Designing a minibinder for a Post-SET domain-containing protein

The target is a Post-SET domain-containing protein from Actinomycetota, possibly just one domain of it. The binding site runs along a helix and takes in neighboring strands and loops. The binder is a helical miniprotein of 66 residues.

Target sequence: MGAREERLGANEALFREVNEHVAEVAEQFIAGESPMEFSCECGDGACVEKIAMTVDEYEAVRAKATQFAVVPGHEVPDIERVVERHPNYLVIEKQDPDAEEVARETDPRT

Starting binder: PPELREEFRKALEEFERLAEEMGLGDKIQEVIEWFREVVENGPTERALEVFIDAIRQLIRILEKRR

The two are predicted to dock like this:
């Protein structure tokens, strides 16, 4: 795996972890269908965008360790595929076997 | 940036204080501890901004429940 893919993966994993903590607290207090804001999980070091998702929607993405939620247009097509398209976010999946392994290894859920 | 680090510290302290006031359990404390540890890894300005925004959203969620 190249340095670019490692850096992208590290950024994605970090903001996935932020979102996991947000979801974990939120699901104790708000209905799973209520909208809230999650951080874009793209690998762009400058991205500060937020995604309007419900907790239920975010949990569906997290059910698969290799999937991430990103702002439309923030996907990296040569190493990711879009598996779902929504008006406010895309669900992408890492295509490279080494990137898939990193995504599974950094998955906050076991 | 020292200003963002101080802003982060203040936000996290407010979140922790509120969680203690409301008697919230171990999972919230794990989240607080994770944020404390991750800031020590020398996060970028983007990461700090994201952390601060996340903590403030968590504070708003708890405040609605108080």
């Amino acid at each position: 795996m190249g340095a670019r893919e490692e850096r992208l993966g590290a950024n994605e994993a970090l903001f996935r972890e932020v979102n996991e903590h947000v979801a974990e607290v939120a699901e104790q207090f708000i209905a799973g269908e209520s909208p809230m804001e999650f951080s874009c999980e793209c690998g762009d070091g400058a991205c500060v965008e937020k995604i309007a998702m419900t907790v239920d929607e975010y949990e569906a993405v997290r059910a698969k360790a290799t999937q991430f939620a990103v702002v439309p247009g923030h996907e990296v097509p040569d190493i990711e595929r879009v598996v779902e398209r929504h008006p406010n976010y895309l669900v992408i999946e890492k295509q490279d076997p080494d990137a898939e392994e990193v995504a599974r290894e950094t998955d906050p859920r076991t | 940036p020292p200003e963002l680090r101080e802003e982060f510290r203040k936000a996290l302290e407010e979140f922790e204080r509120l969680a203690e006031e409301m008697g919230l359990g171990d999972k919230i404390q794990e989240v607080i501890e994770w944020f404390r540890e991750v800031v020590e890894n020398g996060p970028t300005e983007r990461a700090l901004e994201v952390f601060i925004d996340a903590i403030r959203q968590l504070i708003r969620i708890l405040e609605k429940r108080r």

On the target, the site's helix spans Asn11 to Phe29, the strands contribute residues such as Glu37 and Lys50, and a loop presents Gly45 to Val48. The binder approaches with its second and third helices and the loop between them. Every structure and outcome here is computed, and none has been checked by experiment. At each step, a script makes one or more swaps in the binder, and the variant is compared with the current lead, the best design so far.

1. What happens when lysine 27 goes to asparagine, glutamine 57 to histidine and arginine 65 to tyrosine? Predicted affinity falls, and the starting design stays. Lys27 only grazes the target, but Gln57 and Arg65, on the third helix, hydrogen-bond to the backbone of target Glu37 and Phe29, respectively. Disturbing those bonds may matter, though the variant cannot be placed reliably and no single swap can be blamed.

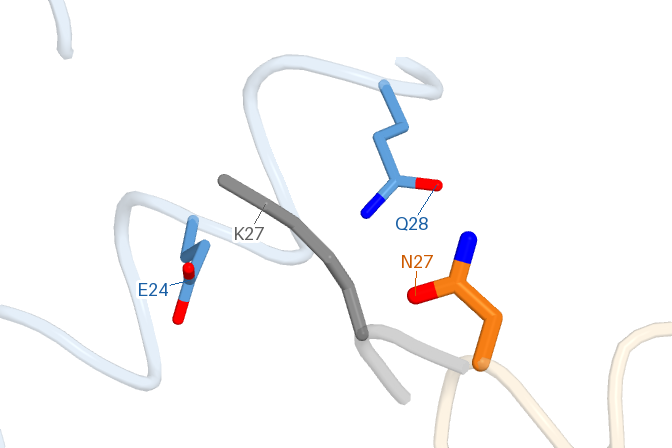
Lysine 27 to asparagine, overlaid on the earlier pose near target Glu24 and Gln28, with the old side chain gray, the new one orange and target residues blue. Each close-up shows one of several predicted models, with close polar atoms joined by dashes; the description keeps to bonds found in a majority of the models.

2. How does valine 31 to threonine, on the second helix, fare? It is expected to enhance affinity greatly and becomes the current lead. Valine rests against target His21 and Val25. Threonine keeps both contacts and adds a hydrogen bond to His21. The likely benefit is a hydroxyl that satisfies a polar neighbor with almost no change in shape.

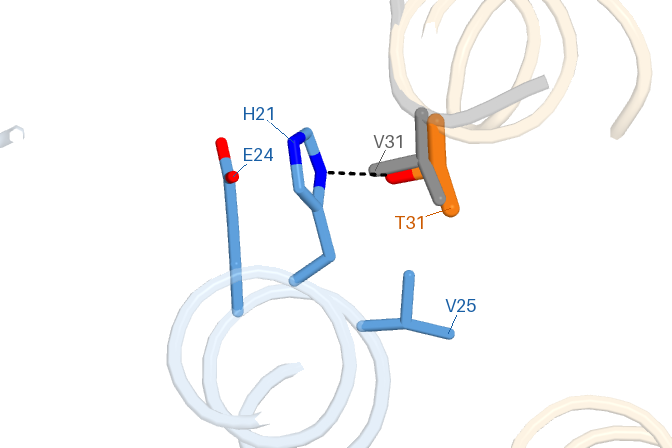
Valine 31 to threonine, with target His21, Glu24 and Val25.

3. What about arginine 46 to glutamate, in the binder's loop? Predicted affinity hardly moves, so the swap is not kept. Arg46 makes several backbone hydrogen bonds in the starting design, but in the current lead it merely touches target Ala46. Glutamate touches target Gly45 instead, while binder Pro43 meets target Leu14. Apparently neither charge contributes much here.

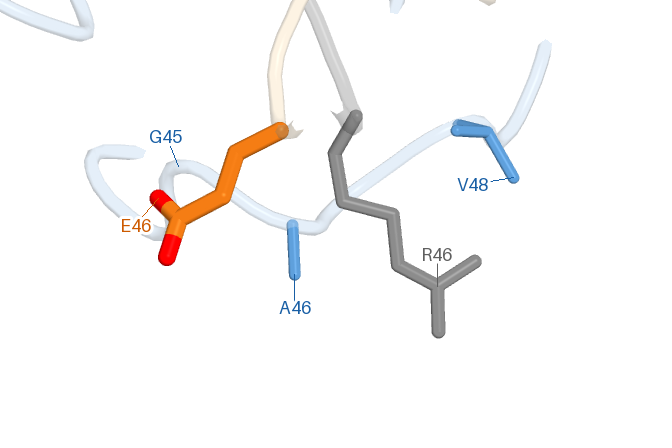
Arginine 46 to glutamate, with target Gly45, Ala46 and Val48.

4. Suppose arginine 46 to glutamate comes with glutamine 57 to methionine and arginine 65 to alanine? The variant ranks far lower and is dropped. Glu46 lies against target Gly45 and Ala46, and Ala65 preserves the contact with target Phe29. Met57 touches target Met36 and Glu37 but loses glutamine's backbone hydrogen bond. Since Glu46 alone is neutral, suspicion falls on the other two swaps, especially that lost bond.

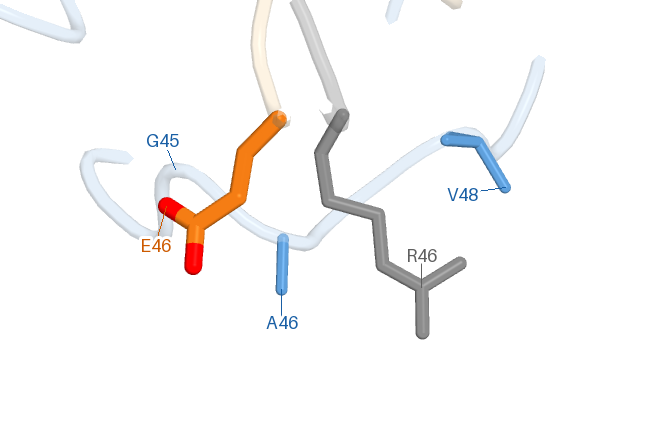
Arginine 46 to glutamate in this combination, beside target Gly45, Ala46 and Val48.

5. What comes of arginine 46 to leucine, aspartate 53 to glutamate and leucine 58 to lysine? By the model, this variant is much less likely to bind, and it is discarded. No dependable pose emerges. In the current lead, Asp53 forms a salt bridge with target Lys50, and Leu58 sits against target Val22 and Val25. Putting a charge against those valines is a plausible cause, though it is not tested alone.

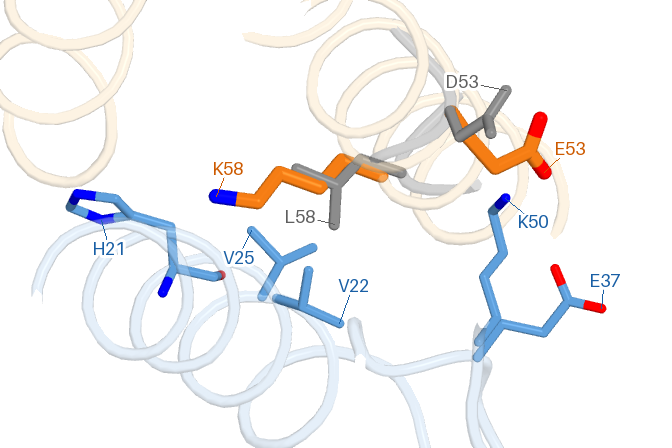
Leucine 58 to lysine and aspartate 53 to glutamate, with target His21, Val22, Val25, Glu37 and Lys50.

6. How does the third helix take phenylalanine 51 to isoleucine, leucine 58 to aspartate and arginine 60 to alanine? Predicted affinity falls sharply, and the current lead stands. Phe51 covers target Leu14 and Val18, whereas isoleucine scarcely reaches Val18. Asp58 loses target Val22 and leaves a charge beside Val25, which binder Ile28 and Thr31 no longer touch. Arg60 has little contact to lose. Poorer coverage of the nonpolar helix face probably explains the drop.

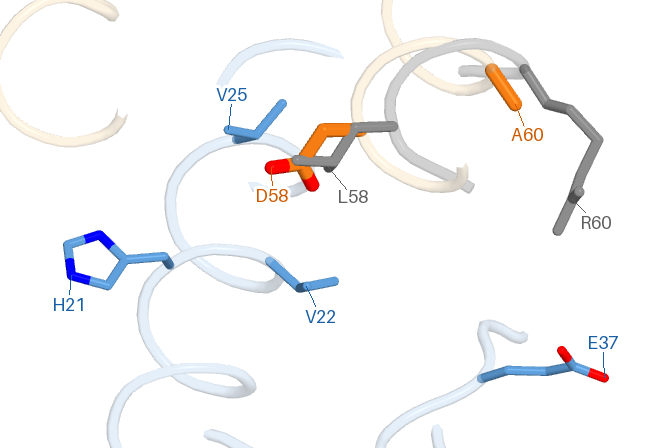
Leucine 58 to aspartate and arginine 60 to alanine, with target His21, Val22, Val25 and Glu37.

7. What does isoleucine 61 to phenylalanine do? The predicted effect is strongly negative, and isoleucine stays. Ile61 nestles against target Ala26 and Phe29, while the variant has no trustworthy pose. Both side chains are hydrophobic, so the likely issue is shape: a rigid ring may not fit where the smaller, branched chain does.

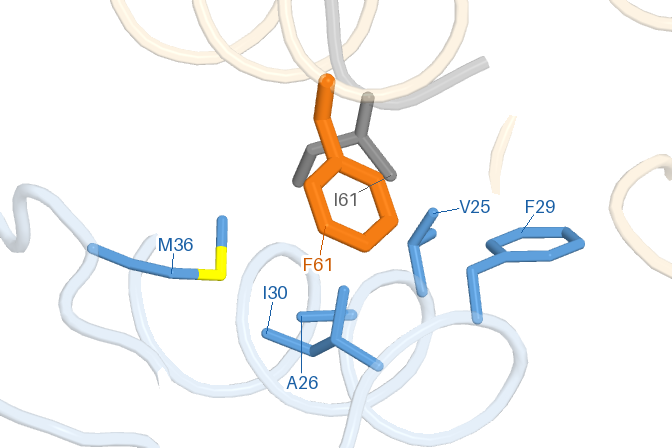
Isoleucine 61 to phenylalanine, with target Val25, Ala26, Phe29, Ile30 and Met36.

8. And glutamine 57 to phenylalanine? This swap is expected to reduce affinity greatly and is rejected. Glutamine lies along target Glu37 and hydrogen-bonds to its backbone. The model cannot settle on a pose for the variant, but a phenyl ring cannot make that bond, and its bulk may suit this polar strand poorly.

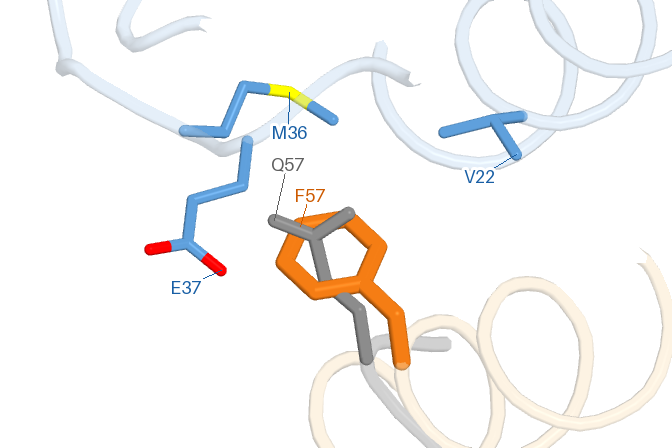
Glutamine 57 to phenylalanine, with target Val22, Met36 and Glu37.

9. Where do tryptophan 34 to tyrosine, glutamate 49 to phenylalanine and glutamine 57 to arginine leave the design? It ranks far lower, so none is kept. Tyr34 still touches target Glu17 and His21 but gives up tryptophan's hydrogen bond to Glu17 and its contact with Val18. Position 49 only brushes target Val48 either way. Arg57 retains the backbone bond to target Glu37 and adds one to Ser39. The losses at 34 may be responsible, or arginine may fit poorly despite its bonds.

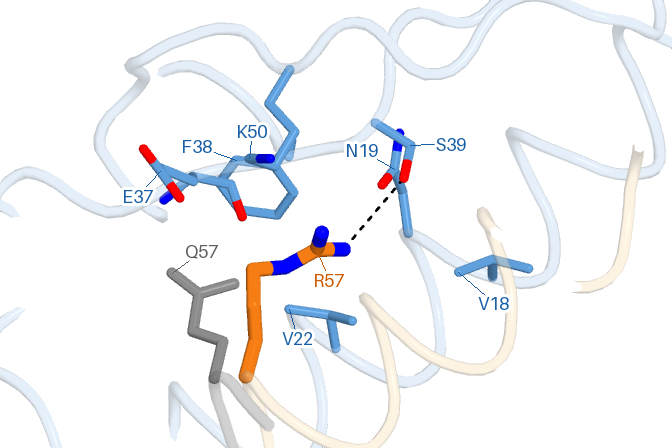
Glutamine 57 to arginine, with target residues including Glu37, Phe38 and Ser39.

10. What follows from alanine 54 to leucine, on the third helix? Predicted affinity falls steeply, and alanine is retained. Alanine barely reaches target Val18 and Val22, while leucine presses against both. New contacts also appear with target Gln28 and Met36. These gains do not explain the result; perhaps the larger side chain crowds a tight spot and shifts the helices.

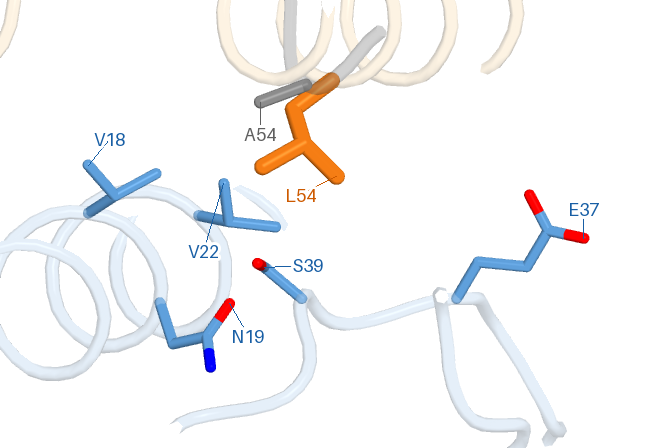
Alanine 54 to leucine, with target Val18, Asn19, Val22, Glu37 and Ser39.

11. How does arginine 46 to leucine do by itself? The predicted effect is positive, and this becomes the current lead. Leucine trades arginine's contact with target Ala46 for target Leu14 and Gly45. Next door, binder Ala47 gains a backbone-to-backbone hydrogen bond with Gly45 and touches target Ala46. A nonpolar side chain seems to seat the loop better than either charged one, which also points to the other swaps as the trouble in step 5.

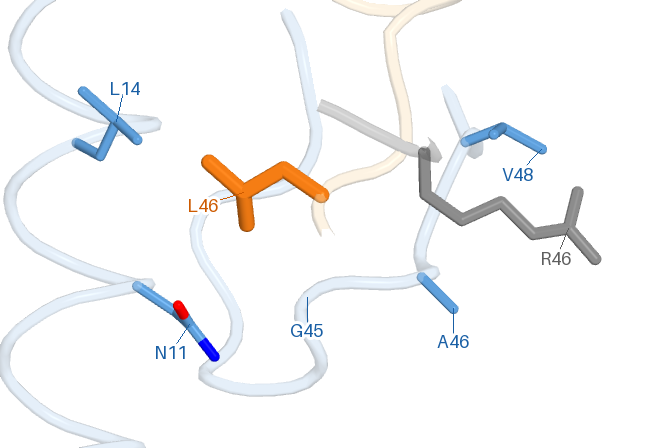
Arginine 46 to leucine, with target Asn11, Leu14, Gly45, Ala46 and Val48.

12. What if glutamate 30 goes to arginine, tryptophan 34 to phenylalanine and leucine 46 to glutamate? By the model, binding becomes less likely, and the current lead holds. Arg30 replaces a like-charge encounter with target Glu24 with a salt bridge. However, Phe34 keeps tryptophan's packing without its hydrogen bond to target Glu17, Glu46 leaves target Leu14, and binder Ala47 loses its backbone bond. Together, these losses appear to outweigh the new charge pair.

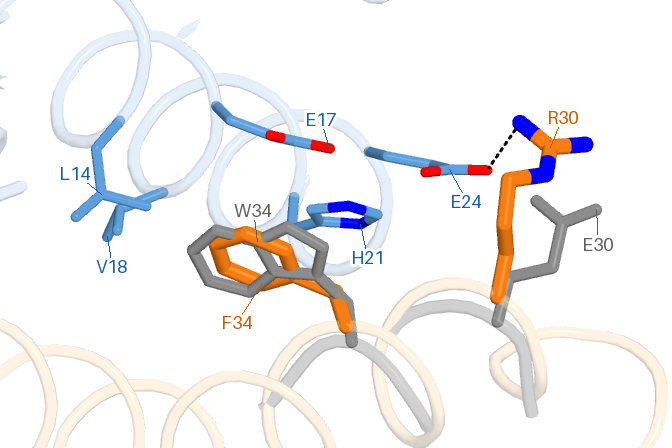
Tryptophan 34 to phenylalanine and glutamate 30 to arginine, with target Leu14, Glu17, Val18, His21 and Glu24.

13. What is the result of leucine 58 to tyrosine? It is expected to reduce affinity and is set aside. Tyrosine keeps target Val22 and Val25, reaches His21, and hydrogen-bonds to the backbone of His21 and Val22. Yet binder Ile28 loses target Val25, and binder Ile61 loses target Ala26. The large ring may disturb its neighbors more than its new bonds repay.

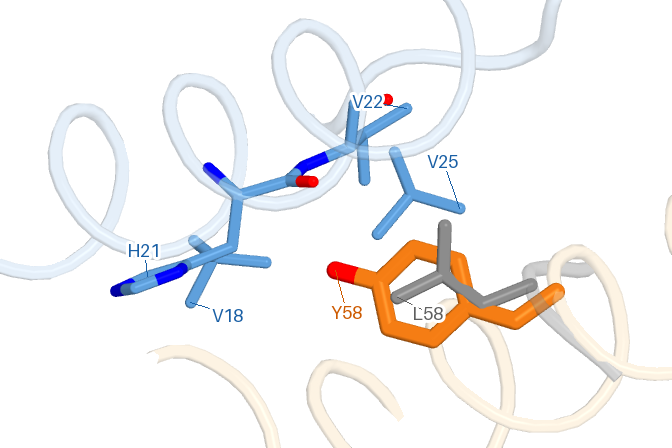
Leucine 58 to tyrosine, with target Val18, His21, Val22 and Val25.

14. How do glutamate 45 to histidine, aspartate 53 to tyrosine and leucine 58 to valine work together? The variant ranks about level and is not adopted. In the loop, Glu45 only skims target Gly45, whereas histidine hydrogen-bonds to target Asn11. Tyr53 exchanges the salt bridge with target Lys50 for a hydrogen bond to target Glu37. Val58 still meets target Val22 and Val25, though binder Thr31 loses Val25. Gains and losses may cancel.

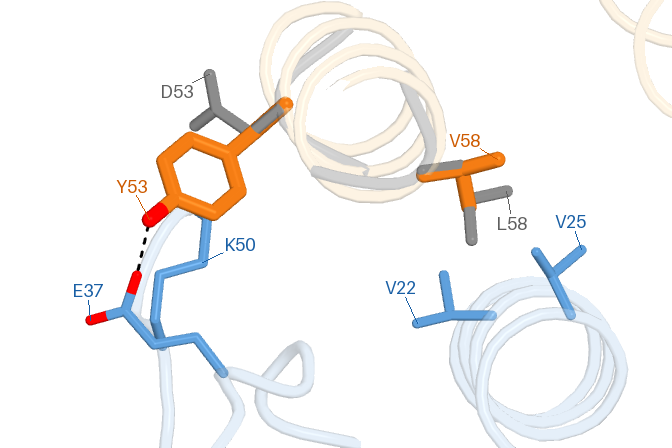
Aspartate 53 to tyrosine and leucine 58 to valine, with target Val22, Val25, Glu37 and Lys50.

15. What about tryptophan 34 to asparagine? Predicted affinity falls, so tryptophan stays. Asparagine hydrogen-bonds to both target Glu17 and His21, but loses the ring's contacts with Leu14 and Val18. Binder Phe51 also loses Leu14. Taken with the tyrosine and phenylalanine variants, this suggests that the position benefits from both a broad nonpolar surface and a hydrogen-bond donor.

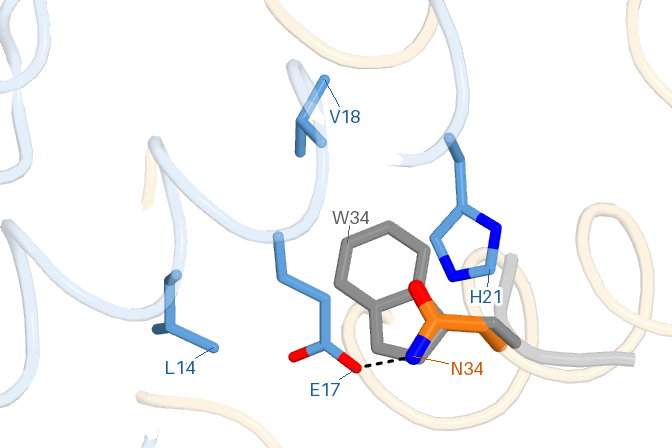
Tryptophan 34 to asparagine, with target Leu14, Glu17, Val18 and His21.

16. What happens with glycine 25 to serine, glutamate 30 to arginine and leucine 58 to methionine? Predicted affinity rises, and all three enter the current lead. Position 25 makes no lasting target contact in either form. Arg30 again forms the salt bridge with target Glu24, this time with Trp34 and Leu46 intact. Flexible, nonpolar Met58 keeps target Val22 and Val25. Binder Phe35 gains target His21, while binder Ile28 loses Val25. The charge reversal is an appealing explanation, but the credit cannot be separated.

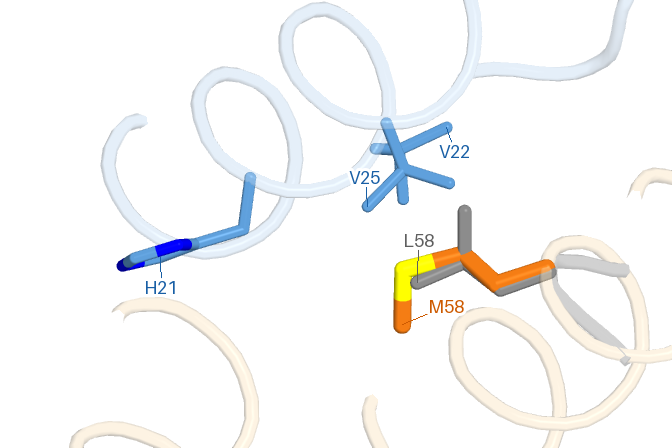
Leucine 58 to methionine, with target His21, Val22 and Val25.

17. What do glutamate 37 to arginine, glutamate 45 to alanine and arginine 65 to alanine bring? The variant ranks higher and takes over as the current lead. Binder position 37 has no steady target contact before or after, Ala45 lightly touches target Asn11 and Gly45, and Ala65 keeps target Phe29. Binder Leu46 extends to target Asn11 and Phe15, although a few other contacts lapse. The contacts offer no clear cause, but removing two glutamates may help against an acidic target. Ala65's presence here also strengthens the case against Met57 in step 4.

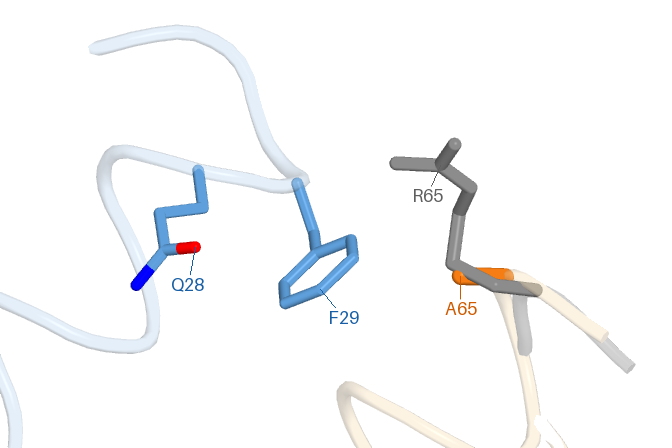
Arginine 65 to alanine, with target Gln28 and Phe29.

The best design is the one from step 17, which combines the swaps of steps 2, 11, 16 and 17. It ranks far higher than the start, and its interface is predicted with confidence.

Final binder: PPELREEFRKALEEFERLAEEMGLSDKIQRTIEWFRRVVENGPTALALEVFIDAIRQMIRILEKAR

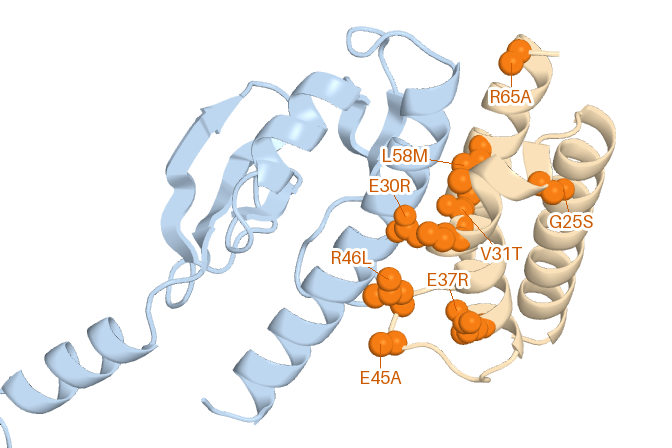
The final complex, with the target pale blue, the binder pale orange and side chains that differ from the start as orange spheres.

The predictions favor a snug nonpolar cover for the target's helix. On the binder, that means leucine at 46 against target Leu14 and Phe15, Val50 and Phe51 over target Val18, and a moderately sized hydrophobic side chain at 58 against target Val22 and Val25. Binder Leu24, Ile61 and Leu62 gather around target Phe29, and position 54 does better kept small.

They also favor polar partners that preserve this fit: threonine at 31 for target His21, tryptophan at 34 for target Glu17, and glutamine at 57 for the backbone of target Glu37. Binder Arg30 and Asp53 pair with target Glu24 and Lys50, though neither is tested alone.

The changes to avoid, by the model, are extra bulk at 54 or 61, a tyrosine or probably a charge at 58, and replacements for Trp34 or Gln57. Added contacts and hydrogen bonds do not guarantee higher predicted affinity; they seem to help when the surrounding packing survives.